Reshaping a minibinder against a helix-turn-helix regulator

The surface this binder covers is a largely nonpolar patch, bordered by charged side chains, on a helix-turn-helix transcriptional regulator from Flavobacteriaceae. It is formed mainly by a helix near the start of the target chain and another near its end. All structures here are models, and every statement about binding comes from a computed assessment of the interface, not from an experiment.

The target sequence, which may be one domain of the protein: MHLIGTKWKPLILFHLLEGAQRSGILQKKIIGISNKMFTQTVRELEKDGLISRKIFPVVPPRVEYKLSTRGKSLEKILRSLDSWGANDCQN

The starting binder, a helical miniprotein of 90 residues: HKSKEEILVEIVREFKELLKEIDKLSKKEKEKKVIEFAVRKAKKHGLSYKEFKKLATMLLLMLANGVEPEDFDEAYIKQAAKEILKAANQ

Co-folded model of the target and the binder:
């Protein structure tokens, strides 16, 4: 299914590979995304099982996102890239 | 003389066309084709290892999340190229 947030998902996931990030900081890193689109896209990524939300019990609440275990499975493919890169760089 | 950003824009634009070509392949075959594409472009343009890694990461994320050729307007292409370059320079 091609959802409205589909094209933004790679950009969000790309940044979360660096580690968990506060919601506002993550949104600012994605130039041109509206607040509505960001909210919808992270909801879609949660539904996909690729990110998880952590809500800190403070006032106002602090919200962070991080890759889920399933979201981190992309690291297997990324590790194969390290093998390709090492071979090319040797020569 | 093309800047690194312009090179990455060209590569992302070409990736749009690759997605059309590989549309009917299995997920595993698509991943292989995307990796091969990224390697070819890195060699063609003399990308550093870090630039190659960030490029391939972005393209594989686009594939995994079902980004389609019609999502690739010029603004999106430029955004993706800038994000790859920024990440490679960190």

In the starting model, the binder's third helix lies across target residues P10, L11, L13, F14, L74, L78 and L81. Its second helix reaches toward the target's W84 and D88, while its fourth helix and the preceding loop lie along the target's K7, H15 and I31. Each round makes a substitution in the incumbent, the best design so far, and compares the result with it.

Round 1 makes I35L in the binder's second helix, and computed binding goes down sharply. I35 rests against target L81 and W84, whereas the leucine variant yields no reliable model of the complex. Leucine is just as large and nonpolar but branches farther from the backbone. That could alter the fit, though the contacts do not explain so large a drop.

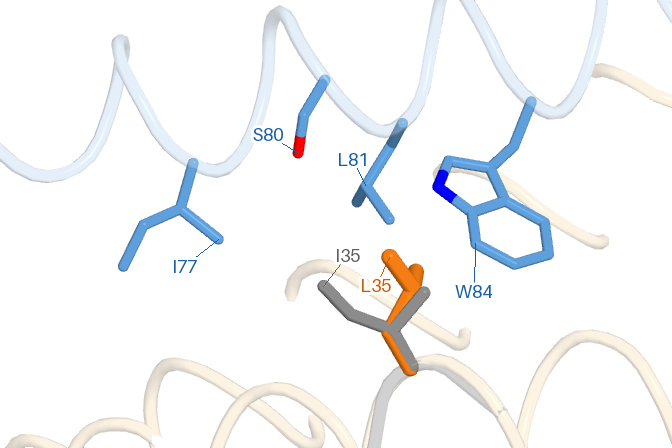
I35L, overlaid on the incumbent's pose near target L81 and W84, with the old side chain in gray, the new one in orange and target residues in blue. The close-ups each come from a single predicted structure, whose polar contacts are dashed; the text counts only contacts that most of the models share.

Round 2 tries F52H in the third helix, and the variant scores far below the incumbent. F52 lies against target L81, but histidine makes no consistent contact with the target. The binder also loses the hydrogen bond from Y49 and the salt bridge from K53, both to target D82, along with Y49's contact with target G85. A smaller, more polar ring seems to unsettle the neighboring residues too.

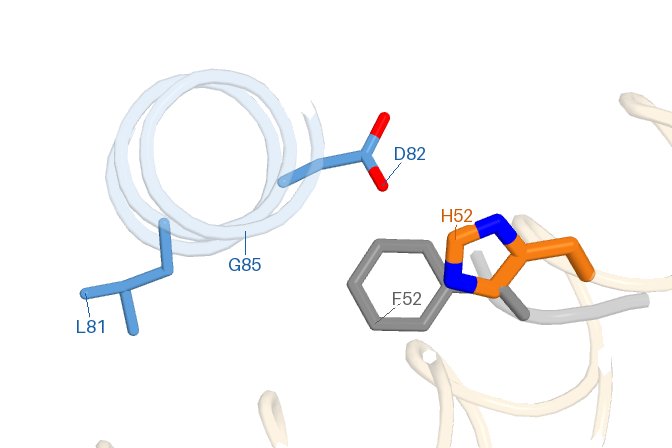
F52H beside target L81, D82 and G85.

With Q79L in round 3, predicted binding is much weaker. Q79, in the fourth helix, touches I31 in a target loop, and the variant cannot be placed on the target with confidence. Leucine might look a natural partner for isoleucine, but it gives up an amide that can hydrogen bond to water or exposed backbone, which may matter beside a loop.

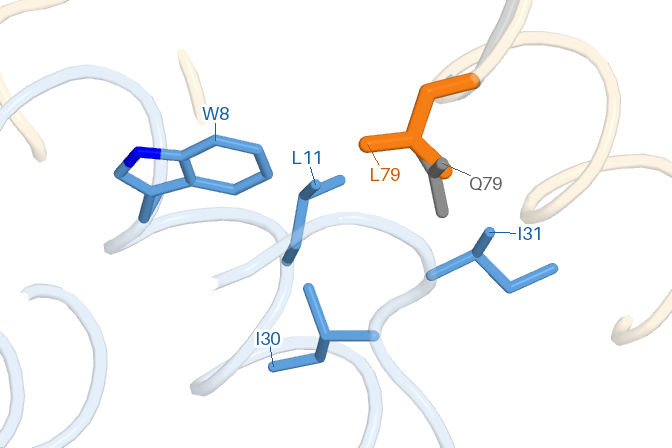
Q79L, overlaid on the incumbent's pose near target L11, I30 and I31.

Round 4 introduces Y49K, which is predicted to bind far more weakly. The binder's tyrosine hydrogen bonds to target D82 and lies against both D82 and G85. Lysine could in principle pair with that aspartate, yet no dependable bound arrangement emerges. A flexible, charged chain is probably a poor replacement for a flat ring that covers surface while holding its hydroxyl in place.

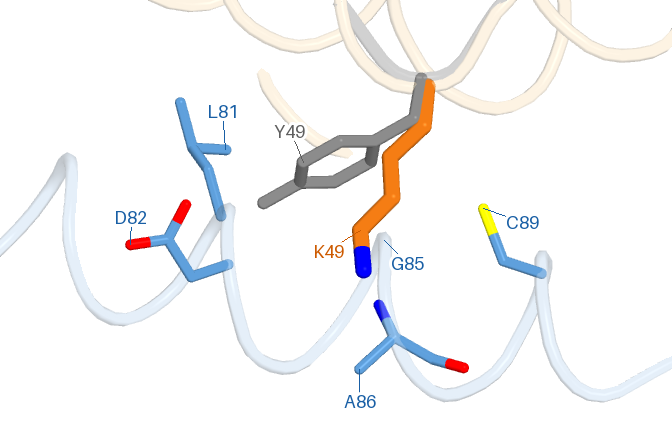
Y49K, overlaid on the incumbent's pose near target D82 and G85.

In round 5, K43Y sends computed binding down steeply. K43, in the second helix, forms a salt bridge with target D88. Tyrosine removes the positive charge and adds a rigid ring, and the binder's position becomes uncertain. Either the lost pairing or the added bulk could be responsible.

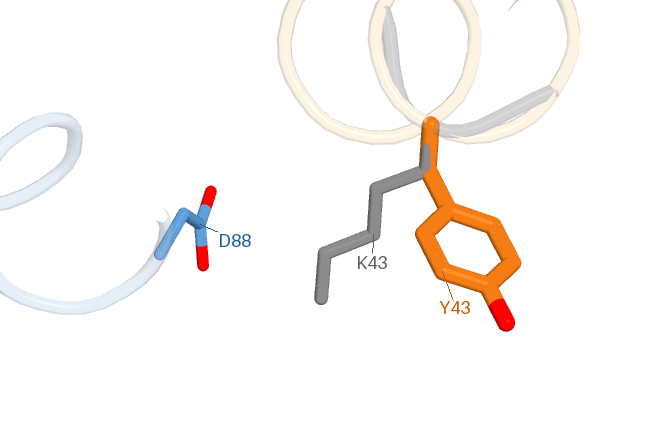
K43Y, overlaid on the incumbent's pose near target D88.

Round 6 makes F52Q, and predicted binding is far weaker. Glutamine puts a polar amide where the phenyl ring met target L81, and the model settles on no convincing complex. As with histidine, the likely cost is a loss of nonpolar surface.

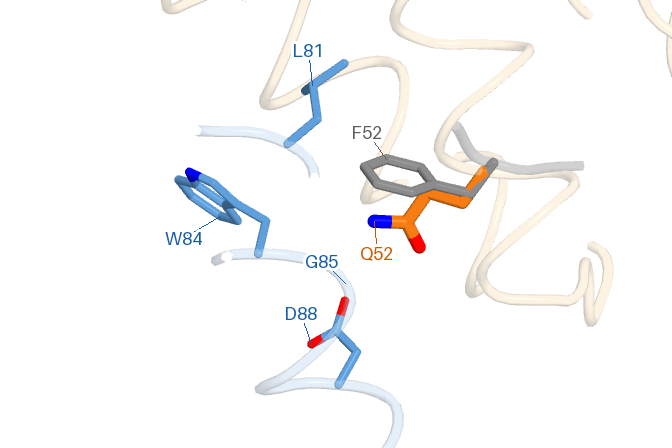
F52Q, overlaid on the incumbent's pose near target L81 and W84.

F52I, in round 7, also scores far below the incumbent. Isoleucine keeps the position nonpolar, but it too leaves the binding arrangement unresolved, so polarity alone cannot account for the results here. All three replacements are smaller than phenylalanine, which suggests that its large, flat ring matters, whether against target L81 or within the binder's own fold. The starting design remains the incumbent.

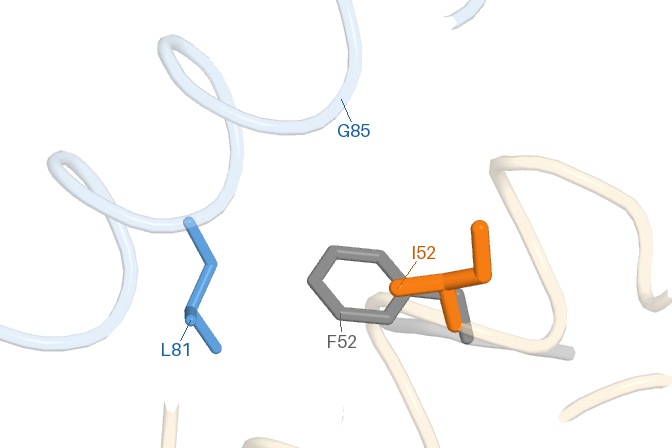
F52I, overlaid on the incumbent's pose near target L81 and G85.

Round 8 makes D71E in the loop before the fourth helix, and computed binding goes up. D71 hydrogen bonds to target H2 and touches target K7. Glutamate keeps the charge but is one carbon longer: it gives up H2, lies against target T6 and K7, and hydrogen bonds to the backbone of K7. Binder V67 now touches K7 as well. The extra reach plausibly fastens the loop to the start of a target helix, a steadier anchor than the chain's tip. D71E is carried forward in the new incumbent.

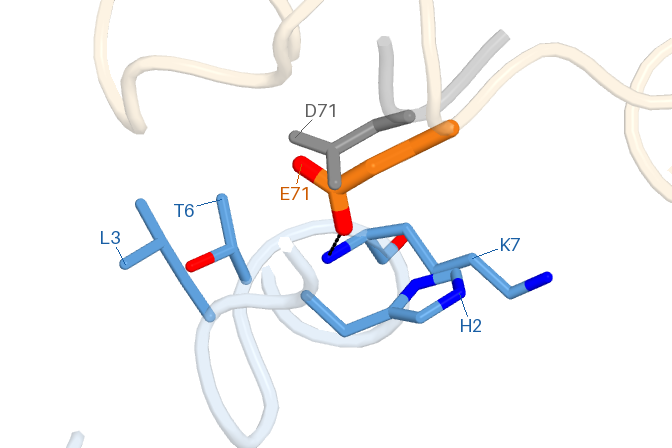
D71E among target H2, T6 and K7.

Round 9 applies I35L to the design carrying E71, and predicted binding is essentially unchanged. Leucine rests on target L81 and W84 just as isoleucine does, and it is not kept. The same substitution fared very poorly in round 1, so its effect depends on the background. Perhaps the better-anchored loop makes the modelled complex less sensitive to small changes elsewhere, which is a reason to read the other early drops cautiously.

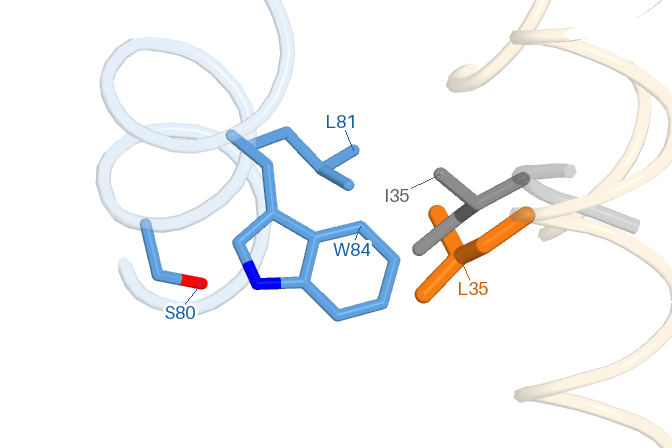
I35L in the E71 design, beside target L81 and W84.

Round 10 tests S48L, in the loop before the third helix, and the variant scores about level with the incumbent. Serine has no lasting contact with the target. Leucine touches target Q90 and N91, and the backbones of binder L47 and Y49 form hydrogen bonds with the backbone of Q90. These target residues end the chain and may be too mobile for the added contacts to count. The incumbent keeps S48.

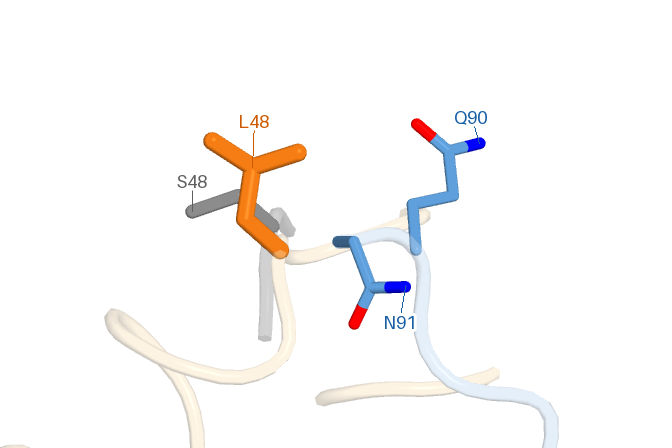
S48L beside target Q90 and N91.

Round 11 brings E83I to the fourth helix, and the design is predicted to bind more tightly. E83 lies against target F14 and hydrogen bonds to target H15. Isoleucine gives up that bond but packs against L11, F14 and H15, while binder Q79 loses a contact it had with L11. Partly burying a carboxylate is costly because it must shed water, so a nonpolar side chain probably suits this patch better. E83I joins D71E in the incumbent.

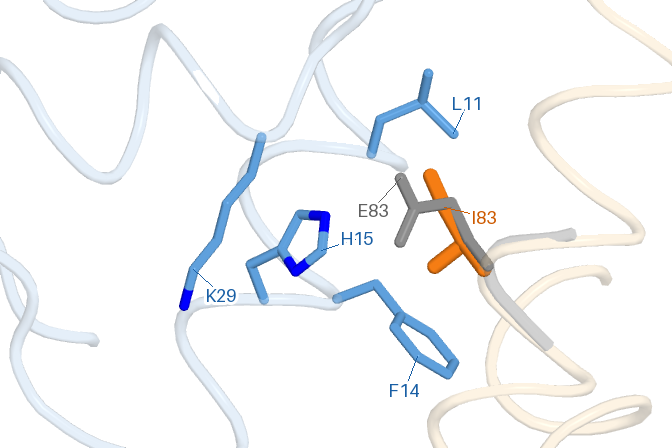
E83I against target L11, F14 and H15.

With M62H in round 12, computed binding holds about steady. Methionine and histidine both rest on target P10, and binder Y76 picks up a contact with target W8. The proline ring apparently accepts either partner, and M62 stays.

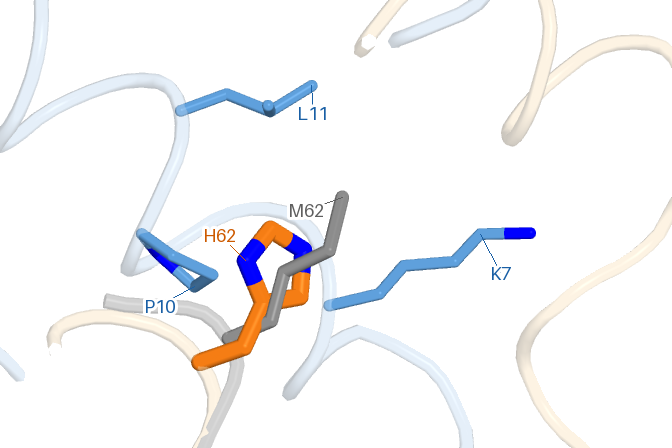
M62H beside target P10 and L11.

Round 13 makes T57I in the third helix, which scores about the same as the incumbent. Both side chains branch next to the backbone, and both touch target F14 and L78. Isoleucine is more nonpolar but reaches no new partner, which may be why it brings no clear gain. It is not kept.

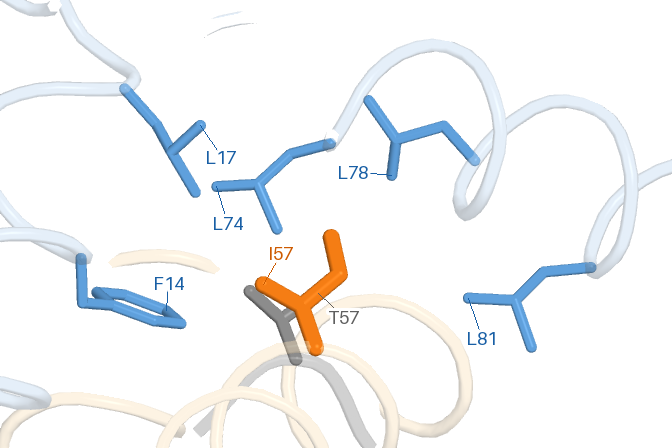
T57I beside target F14 and L78.

In round 14, L60I leaves predicted binding much as it was. Although L60 touched target I77 in the starting model, it has no consistent target contact in the incumbent, and isoleucine only grazes target L74. So marginal a position seems to tolerate either shape, and leucine stays.

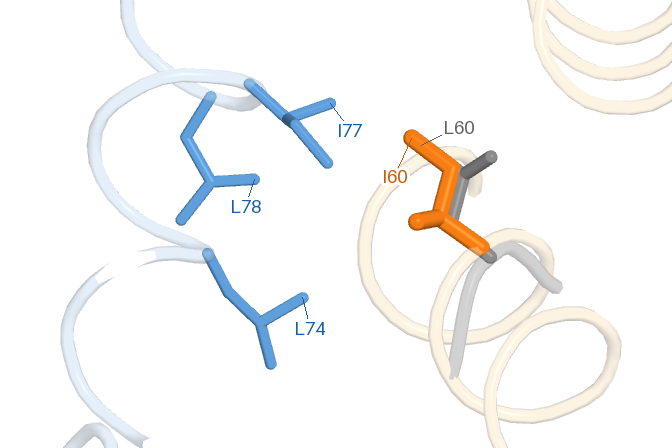
L60I near target L74 and I77.

Round 15 tries L61R, and computed binding goes down heavily. L61 sits at the center of the interface, nestled among target P10, L13, F14 and L74. With arginine, no trustworthy complex is found. A long, charged side chain would likely crowd this nonpolar hollow and find nothing to balance its charge.

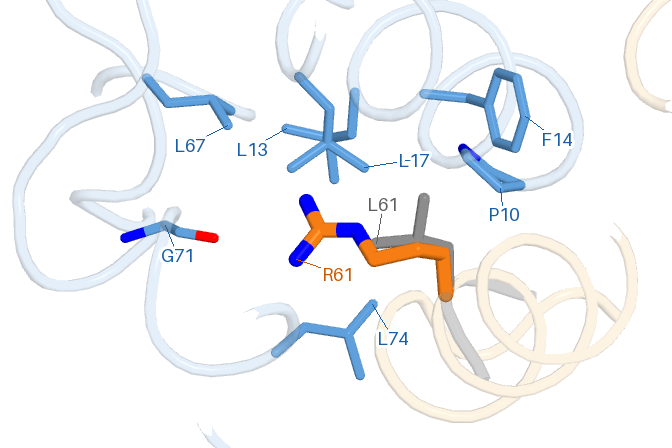
L61R, overlaid on the incumbent's pose among target P10, L13, F14 and L74.

Round 16 makes M58R, and the variant is predicted to bind much more weakly. M58 lies on target L11 and F14, the same patch that binder I83 covers. The arginine variant cannot be positioned reliably, probably because it brings a charge onto a surface that methionine shields from water. The incumbent stands.

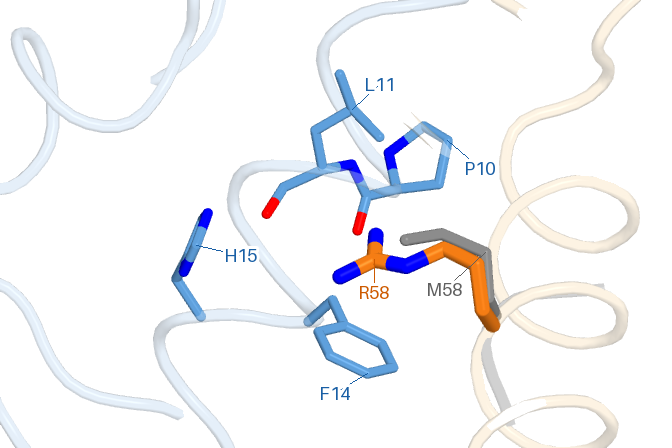
M58R, overlaid on the incumbent's pose near target L11 and F14.

The best design overall carries D71E/E83I. Its predicted binding is far stronger than that of the starting design, and its interface is modelled with confidence.

Its sequence: HKSKEEILVEIVREFKELLKEIDKLSKKEKEKKVIEFAVRKAKKHGLSYKEFKKLATMLLLMLANGVEPEEFDEAYIKQAAKIILKAANQ

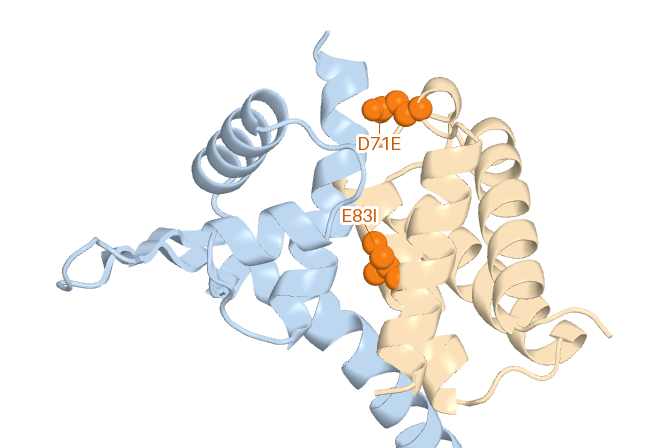
The whole final complex, with the target in pale blue, the binder in pale orange and the side chains changed by D71E/E83I as orange spheres.

The predictions favor a binder that covers the target's P10, L11, L13, F14 and L74 with uncharged, nonpolar side chains: leucine at binder position 61, methionine at 58 and isoleucine at 83. Around that center they favor well-placed polar groups. Binder E71 reaches the backbone of target K7, as does Y76, while D73 pairs with the K7 side chain. On the other flank, binder Y49 and K53 hold target D82, and in the final model binder Q79 hydrogen bonds to the backbone of target I31.

The clearest thing to avoid is arginine at binder positions 58 and 61. The predictions also favor keeping the aromatic rings at 49 and 52, glutamine at 79 and lysine at 43, although these were tested only in the starting design, and neither F52 nor K43 keeps a steady target contact in the final model. Modest swaps at 57, 60 and 62, and added contact with the target's tail from position 48, bring no clear predicted gain.